# Fitting a nanobody to the helices of a DUF4298 protein

The target is a DUF4298 domain-containing protein from Thermoprotei: MVGTITISKRTLNSLVKFVKEEIKKLQSELVAIDEELALLETKYGISSDDFLRMLQGEREWDLPEGSEPDIVEWEALLEQKKRLEKELKELRELWRQLQDYNRS

The starting binder is a nanobody, numbered sequentially along its chain: QVQLVESGGGLVQAGGSLRLSCAVSGRTDILFAMGWFRQAPGKEREFVAGISLIVGRTYVADSAKGRFTISRDNAKNSVYLQMDSLKPEDTALYYCAAREEYVRFSYLGRVNYDYWGQGTQVTVSS

Predicted structure:
């Protein structure tokens, strides 16, 4: 269901600022996730792309026994990254639309 | 919407230094990262260095590591490329570029950029 919202220009400006700040927050979280992913990649000598390919059966499994805690962490980081990237894309589109509306 | 203007190019002897500047104007608050690229005659454009506008982290191409430094001055809304120990093979047209979308720092040289400057010529004589 798509509805129409009527708000003041002052409230719209505050919303634009809030969305912009949320975008910056999500970008900072993505930086932190990618730093943790880099540690895992260095530890095992493989990229996260290749790790995903091993999980999907597109590449031969190549991690040693006893790496299960790291595997769990690696999967969780990649899932969190995917979720944040989607949310960031949606917020950036919202921010763009609010900016266009605010100028009209 | 975003305009980039490079300056600071010129002729310099091998072993010398130059500092390139990129003035950024317009809707700069939408930008995630900026980068420097270069193109020598008859060659493809190549990445030199990039910087995140969020956390100030940098990534420098292997050919420039230890010689070039990218930095940002938020007060002047500018990004700089300090080039030291210049070699004749650094001769090229240097471009500033800007990107809106998040990308992992190690990929700053492997992604498309949304806005580009006109370039500034750097010529290094042997």
């Amino acid at each position: 269901m798509v509805g129409t919202i009527t708000i003041s220009k002052r409230t719209l400006n505050s919303l634009v600022k809030f969305v912009k700040e949320e975008i910056k927050k999500l970008q900072s979280e993505l930086v932190a996730i990618d730093e943790e992913l880099a540690l895992l990649e260095t530890k095992y000598g493989i990229s996260s792309d290749d790790f995903l390919r091993m999980l999907q059966g597109e590449r031969e499994w190549d991690l040693p026994e006893g790496s299960e805690p790291d595997i769990v962490e690696w999967e969780a980081l990649l899932e969190q990254k995917k979720r944040l990237e989607k949310e960031l894309k949606e917020l950036r589109e919202l921010w763009r639309q609010l900016q266009d509306y605010n100028r009209s | 919407q975003v305009q980039l203007v490079e300056s600071g190019g010129g002729l310099v002897q091998a072993g010398g230094s130059l500092r390139l500047s990129c003035a950024v104007s317009g809707r700069t608050d939408i930008l995630f990262a900026m980068g420097w690229f270069r193109q020598a005659p008859g060659k493809e454009r190549e990445f030199v260095a990039g910087i995140s506008l969020i956390v100030g982290r940098t990534y420098v191409a292997d050919s420039a590591k230890g010689r070039f430094t990218i930095s940002r001055d938020n007060a002047k809304n500018s990004v700089y490329l300090q080039m030291d120990s210049l070699k004749p093979e650094d001769t090229a047209l240097y471009y500033c570029a800007a990107r809106e979308e998040y990308v992992r720092f190690s990929y700053l040289g492997r992604v498309n950029y949304d806005y580009w400057g006109q370039g500034t010529q750097v010529t290094v004589s042997s």

The site is helical. The target offers nonpolar surface at Leu30, Val31 and Trp95, among charged residues such as Lys20, Asp34, Glu35 and Arg92. All three binding loops, CDR1, CDR2 and CDR3, reach it.

Every structure here, and every gain, loss or tie, is computed rather than measured. Each mutant is compared with the parent, the best design so far.

## Charged contacts across the loops

What do E100T and Y107E do together? Binder Glu100 forms a salt bridge with target Arg92, while binder Tyr107 has no lasting contact.

Result: Computed binding is about level, and the parent stays. Thr100 hydrogen-bonds to Arg92 through side chain and backbone, perhaps making up for the salt bridge. Glu107 finds no steady partner.

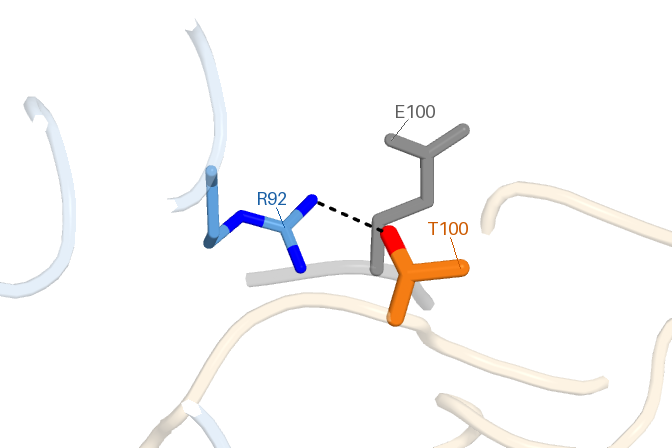
E100T beside target Arg92, with the old side chain gray, the new one orange and the target blue. Throughout, dashed lines are the polar contacts of just the one model drawn; the text goes by what most predictions agree on, which may be fewer bonds.

How does R57H with Y102M fare? Binder Arg57 pairs with target Glu35. Binder Tyr102 rests on target Leu30 and hydrogen-bonds to its backbone and to Asp34.

Result: Predicted binding is far weaker. The mutant cannot be placed reliably. Histidine is mostly neutral and methionine lacks a hydroxyl, so either could remove a polar anchor.

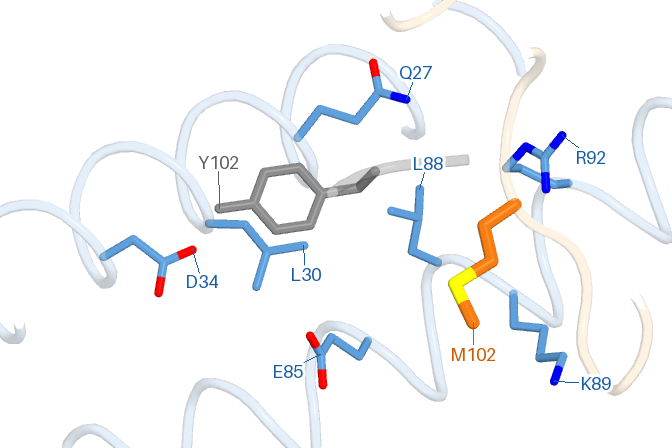
Y102M overlaid on the parent's pose, near target Leu30, Asp34 and Leu88.

What about E101F, where binder Glu101 only grazes target Arg92?

Result: Computed binding goes down sharply, and no dependable pose emerges. So slight a contact does not explain the drop.

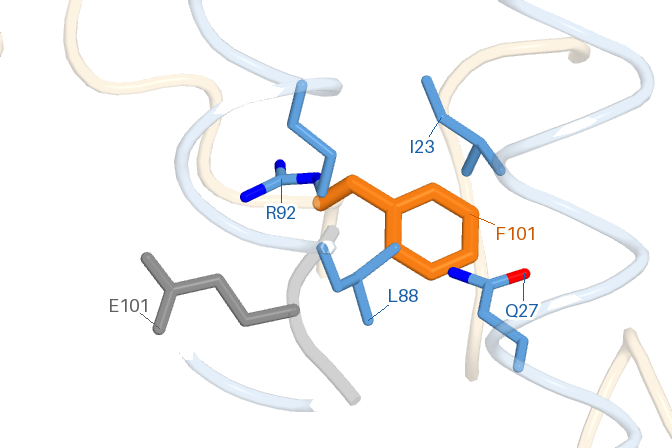
E101F overlaid on the parent's pose, near target Ile23, Gln27, Leu88 and Arg92.

Does R27K matter? Binder Arg27 lies near another positive charge, target Arg103.

Result: Predicted affinity hardly moves, so Arg27 stays. Lys27 merely brushes target Gln99, suggesting that the repulsion costs little.

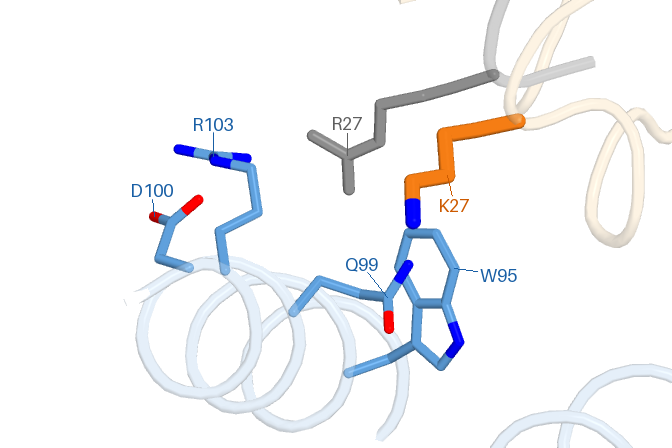
R27K with target Trp95, Gln99 and Arg103.

What follows from I54V with R104E? Binder Ile54 touches target Gln27, and binder Arg104 lies against target Asp34 while pairing with Glu41.

Result: The pair is expected to hurt greatly. The pose is uncertain. Glu104 may be repelled by the target's acids, though the smaller Val54 could also contribute.

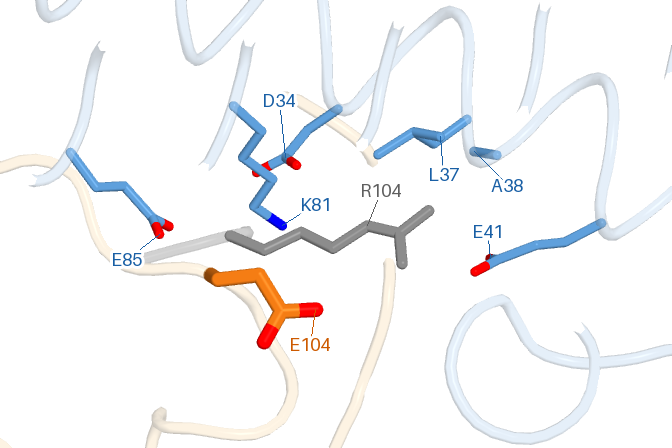
R104E with target Asp34, Glu41 and Lys81.

And R57N with R104Q? Neutral amides replace the binder arginines that pair with target Glu35 and Glu41.

Result: Predicted affinity is much lower, with no trustworthy pose. Neither amide can form a salt bridge, a plausible cause, but their effects cannot be separated.

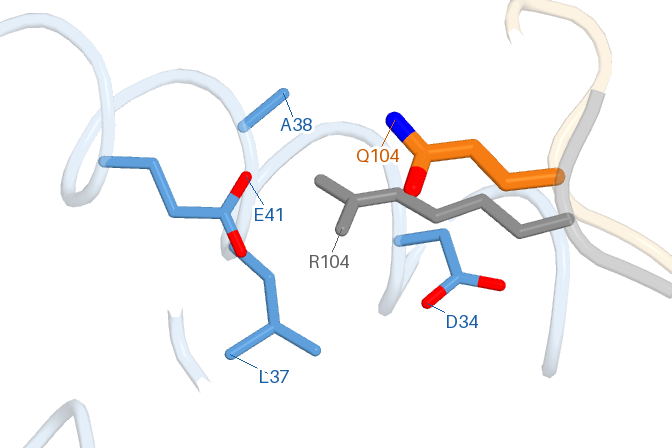
R104Q with target Asp34, Leu37, Ala38 and Glu41.

## Around target Trp95, Val31 and Asp34

What does the extra methylene of D29E do? Binder Asp29 sits against target Trp95 and Lys20, forming a salt bridge with the lysine.

Result: Computed binding goes up, and D29E is carried forward. Glu29 pairs with target Arg103 instead. Binder Ile30 gains target Lys20 and Ile23, and binder Phe32 gains target Val31, so the longer side chain may let CDR1 settle better.

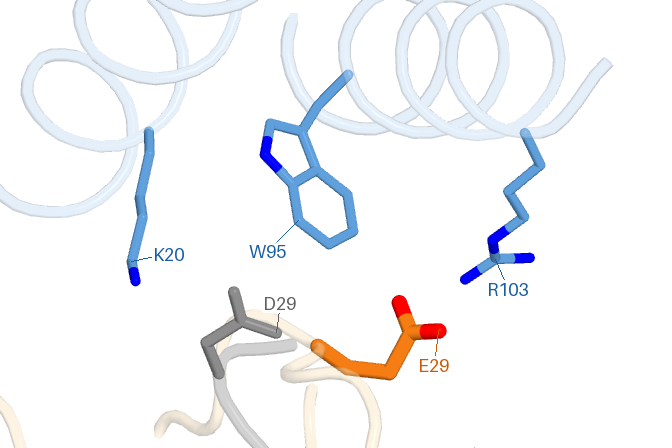
D29E with target Lys20, Trp95 and Arg103.

How about S52I in CDR2? Binder Ser52 has no consistent contact with the target.

Result: Predicted binding is stronger, making this mutant the parent. Ile52 meets target Val31, probably burying nonpolar surface that serine leaves open. Binder Tyr102 gains target Lys81 and Leu88 but loses its hydrogen bond to the Leu30 backbone, and binder Ile54 leaves target Gln27 and Ser28.

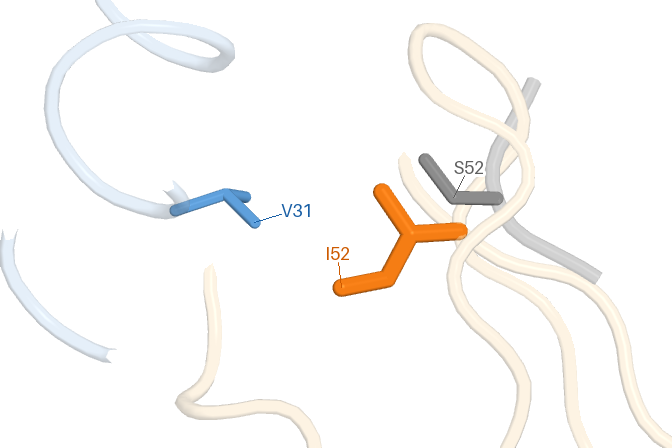
S52I with target Val31.

What happens with F32Y and R104S? Binder Phe32 touches target Gln27 and Val31, while binder Arg104 still contacts target Asp34 and pairs with Glu41.

Result: The mutant is superior by the score, and both substitutions are kept. Tyr32 retains Gln27, Ser104 skims target Asp34 and Lys81, and binder Glu29 gains target Trp95. Neither substitution can take sole credit, but the Glu41 salt bridge appears dispensable here.

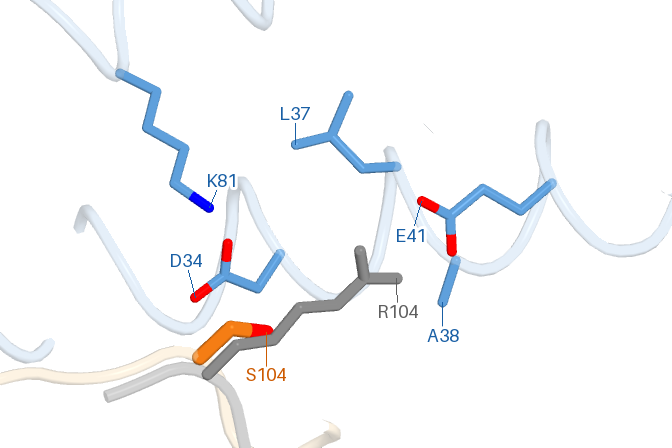
R104S with target Asp34, Glu41 and Lys81.

What is the effect of Y102S? Binder Tyr102 now nestles among target Leu30, Lys81, Glu85 and Leu88 and hydrogen-bonds to Asp34.

Result: Computed binding goes down steeply. Ser102 keeps Leu30 and hydrogen-bonds to Glu85, but the pose shifts and CDR2 loses contacts. The ring likely braces the wider interface.

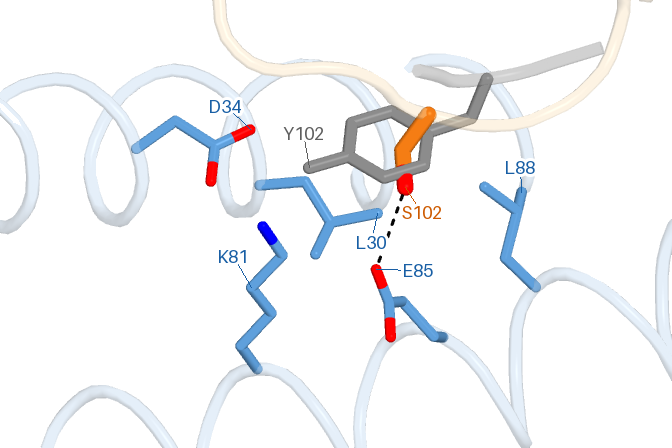
Y102S with target Leu30, Asp34, Glu85 and Leu88.

Where do I30K and S104H lead? Binder Ile30 leans on target Trp95, and binder Ser104 scarcely reaches target Asp34 and Lys81.

Result: Predicted affinity is far lower. Lys30 still meets Trp95 and His104 lies against Asp34, so the contacts offer little explanation. Placing a charge on nonpolar surface may be one cost.

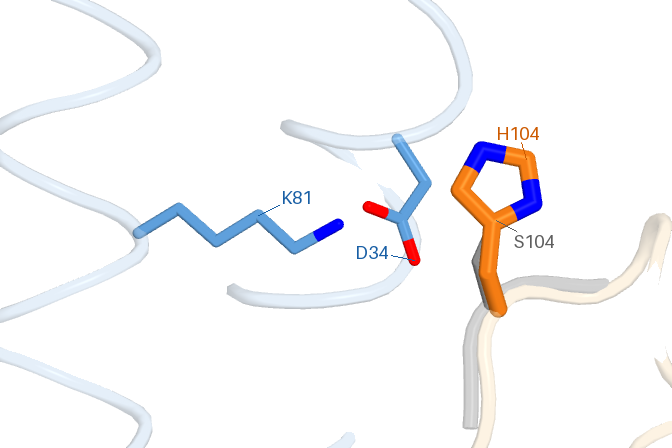
S104H with target Asp34 and Lys81.

## CDR1 against target Trp95 and Gln27

What does removing a charge with E29Q do? In this parent, binder Glu29 rests against target Lys20 and Trp95.

Result: Predicted binding is essentially unchanged, and Glu29 stays. Gln29 only grazes Trp95, while binder Ile30 picks up target Lys20 and Ile23 and binder Glu101 pairs with target Arg92. Together with D29E, this suggests that length matters more than negative charge.

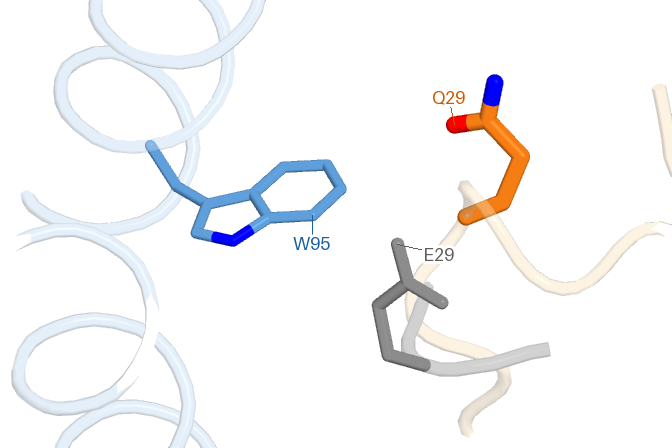
E29Q near target Trp95, with the parent overlaid on the mutant's pose.

How does Y32H compare? Binder Tyr32 lies against target Gln27.

Result: This substitution is expected to hurt badly. His32 hydrogen-bonds to target Gln27 and Arg92, but binder Ile30 leaves target Trp95 and binder Ile52 leaves target Val31. The new polar bonds apparently cannot repay the lost packing.

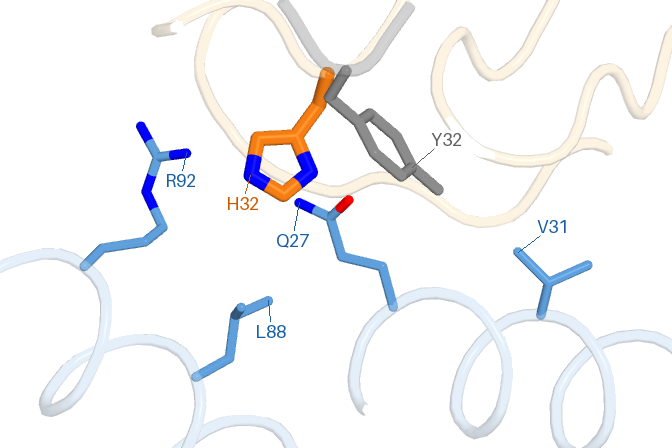
Y32H with target Gln27, Val31, Leu88 and Arg92.

## CDR3 and its neighbouring loops

What comes of I54R with Y102N? Binder Ile54 now spans target Lys24, Gln27 and Ser28, while binder Tyr102 sits by target Leu30 and Leu88, hydrogen-bonded to Asp34.

Result: The mutant is far inferior by the score and cannot be positioned with confidence. Arg54 may repel Lys24, and asparagine probably cannot fill the ring's space.

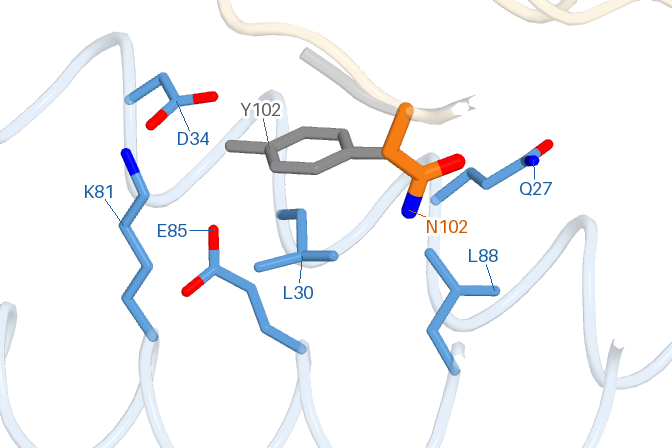
Y102N overlaid on the parent's pose, near target Leu30, Asp34 and Leu88.

And E29R with Y102P? Binder Glu29 touches target Lys20 and Trp95, and binder Tyr102 has the same packing and hydrogen bond.

Result: Predicted binding is much weaker. The pose moves, with Arg29 near the like-charged target Arg96. Pro102 keeps only target Leu30 and Leu88. Repulsion, the missing ring or both may be responsible.

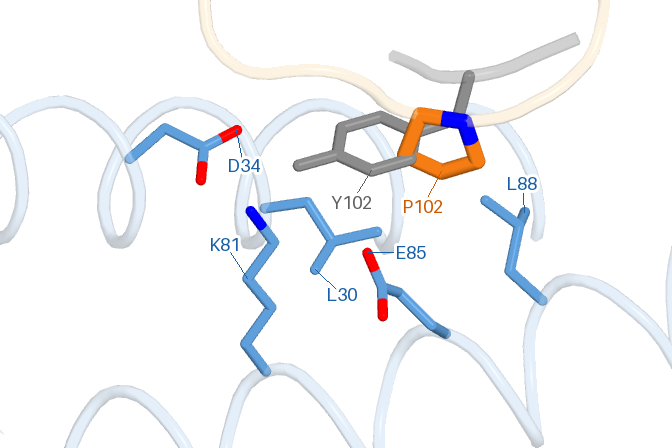
Y102P with target Leu30, Asp34 and Leu88.

What does F105G change? Binder Phe105 lies across target Asp34 and Glu35.

Result: Computed binding goes down. Gly105 hardly reaches Asp34, and binder Val55 and Arg57 lose packing against target Val31 and Glu35, respectively. The ring may support CDR2 as well as cover the helix.

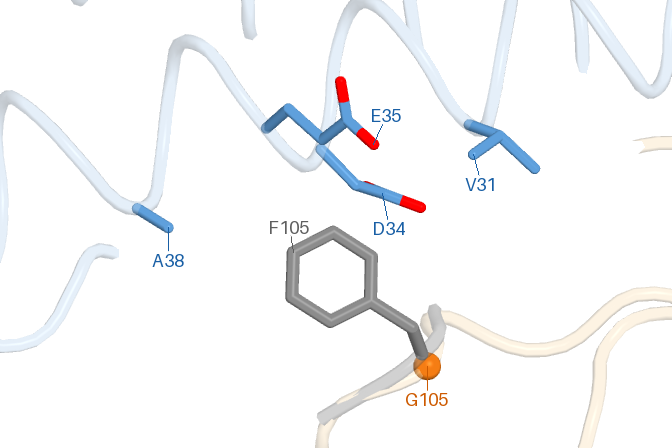
F105G with target Val31, Asp34 and Glu35.

How do S104D and F105P fare together? Binder Ser104 brushes target Asp34 and Lys81, and binder Phe105 covers target Asp34 and Glu35.

Result: Predicted affinity is lower. Asp104 pairs with Lys81 but sits close to the negative Asp34. Pro105 meets target Val31 and Asp34, while binder Ile52 loses Val31. Repulsion and altered packing may outweigh the new salt bridge.

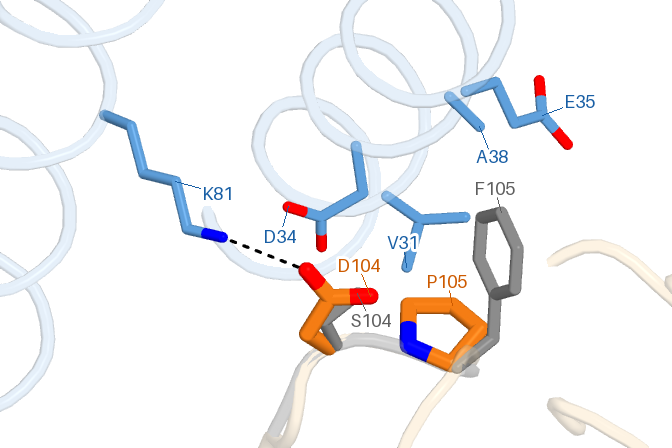
S104D and F105P with target Val31, Asp34, Glu35 and Lys81.

What about Y32S with F105W? Binder Tyr32 contacts target Gln27, and binder Phe105 contacts target Asp34 and Glu35.

Result: Computed binding goes down a long way. Trp105 keeps both partners and adds target Ala38, but Ser32 scarcely meets Gln27 and CDR2 loses several contacts. The missing ring at 32 or the extra bulk at 105 could be the cause.

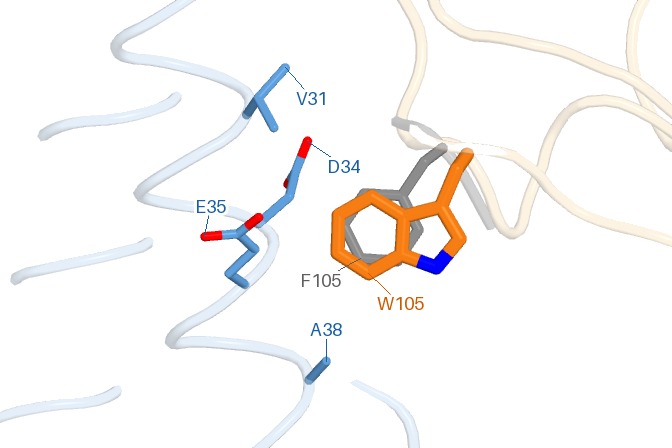
F105W with target Asp34, Glu35 and Ala38.

## The whole interface

The best design carries D29E, F32Y, S52I and R104S. Its modelled interface is confident, and its predicted binding is far stronger than that of the starting nanobody.

Its sequence is: QVQLVESGGGLVQAGGSLRLSCAVSGRTEILYAMGWFRQAPGKEREFVAGIILIVGRTYVADSAKGRFTISRDNAKNSVYLQMDSLKPEDTALYYCAAREEYVSFSYLGRVNYDYWGQGTQVTVSS

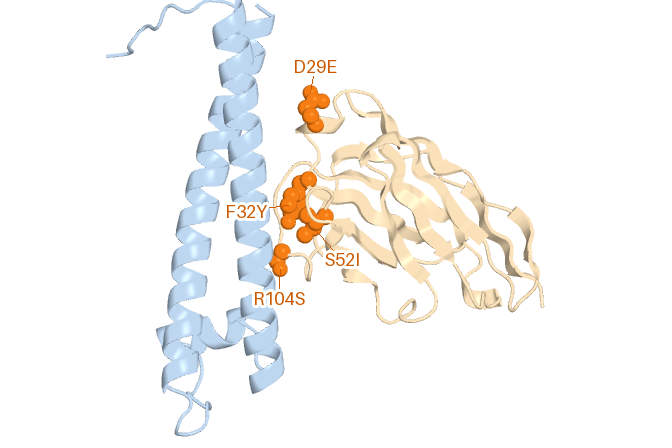
The final complex, with the target pale blue, the binder pale orange and the substituted side chains as orange spheres.

The predictions favor nonpolar packing along the helices, supported by a few polar anchors. In CDR3, that means tyrosine at binder position 102, lying against target Leu30 and Leu88 and hydrogen-bonding to Asp34, with phenylalanine at 105. In CDR2, it means the branched Ile52 and Val55 over target Val31. CDR1 does best with glutamate or glutamine at 29, isoleucine at 30 against target Trp95, and tyrosine or phenylalanine at 32.

The favored design also keeps binder Glu101 and two salt bridges, binder Arg57 to target Glu35 and binder Glu100 to target Arg92, although threonine appears able to replace Glu100. A small serine is accepted at 104. Binder positions 30, 54, 57, 100 and 104 change only alongside others, and 55 never changes, so their preferences are less certain.

The predictions argue against removing the aromatic rings, putting phenylalanine at binder position 101, or trading packing for extra hydrogen bonds. More tentatively, they disfavor an acid at binder position 104, beside target Asp34.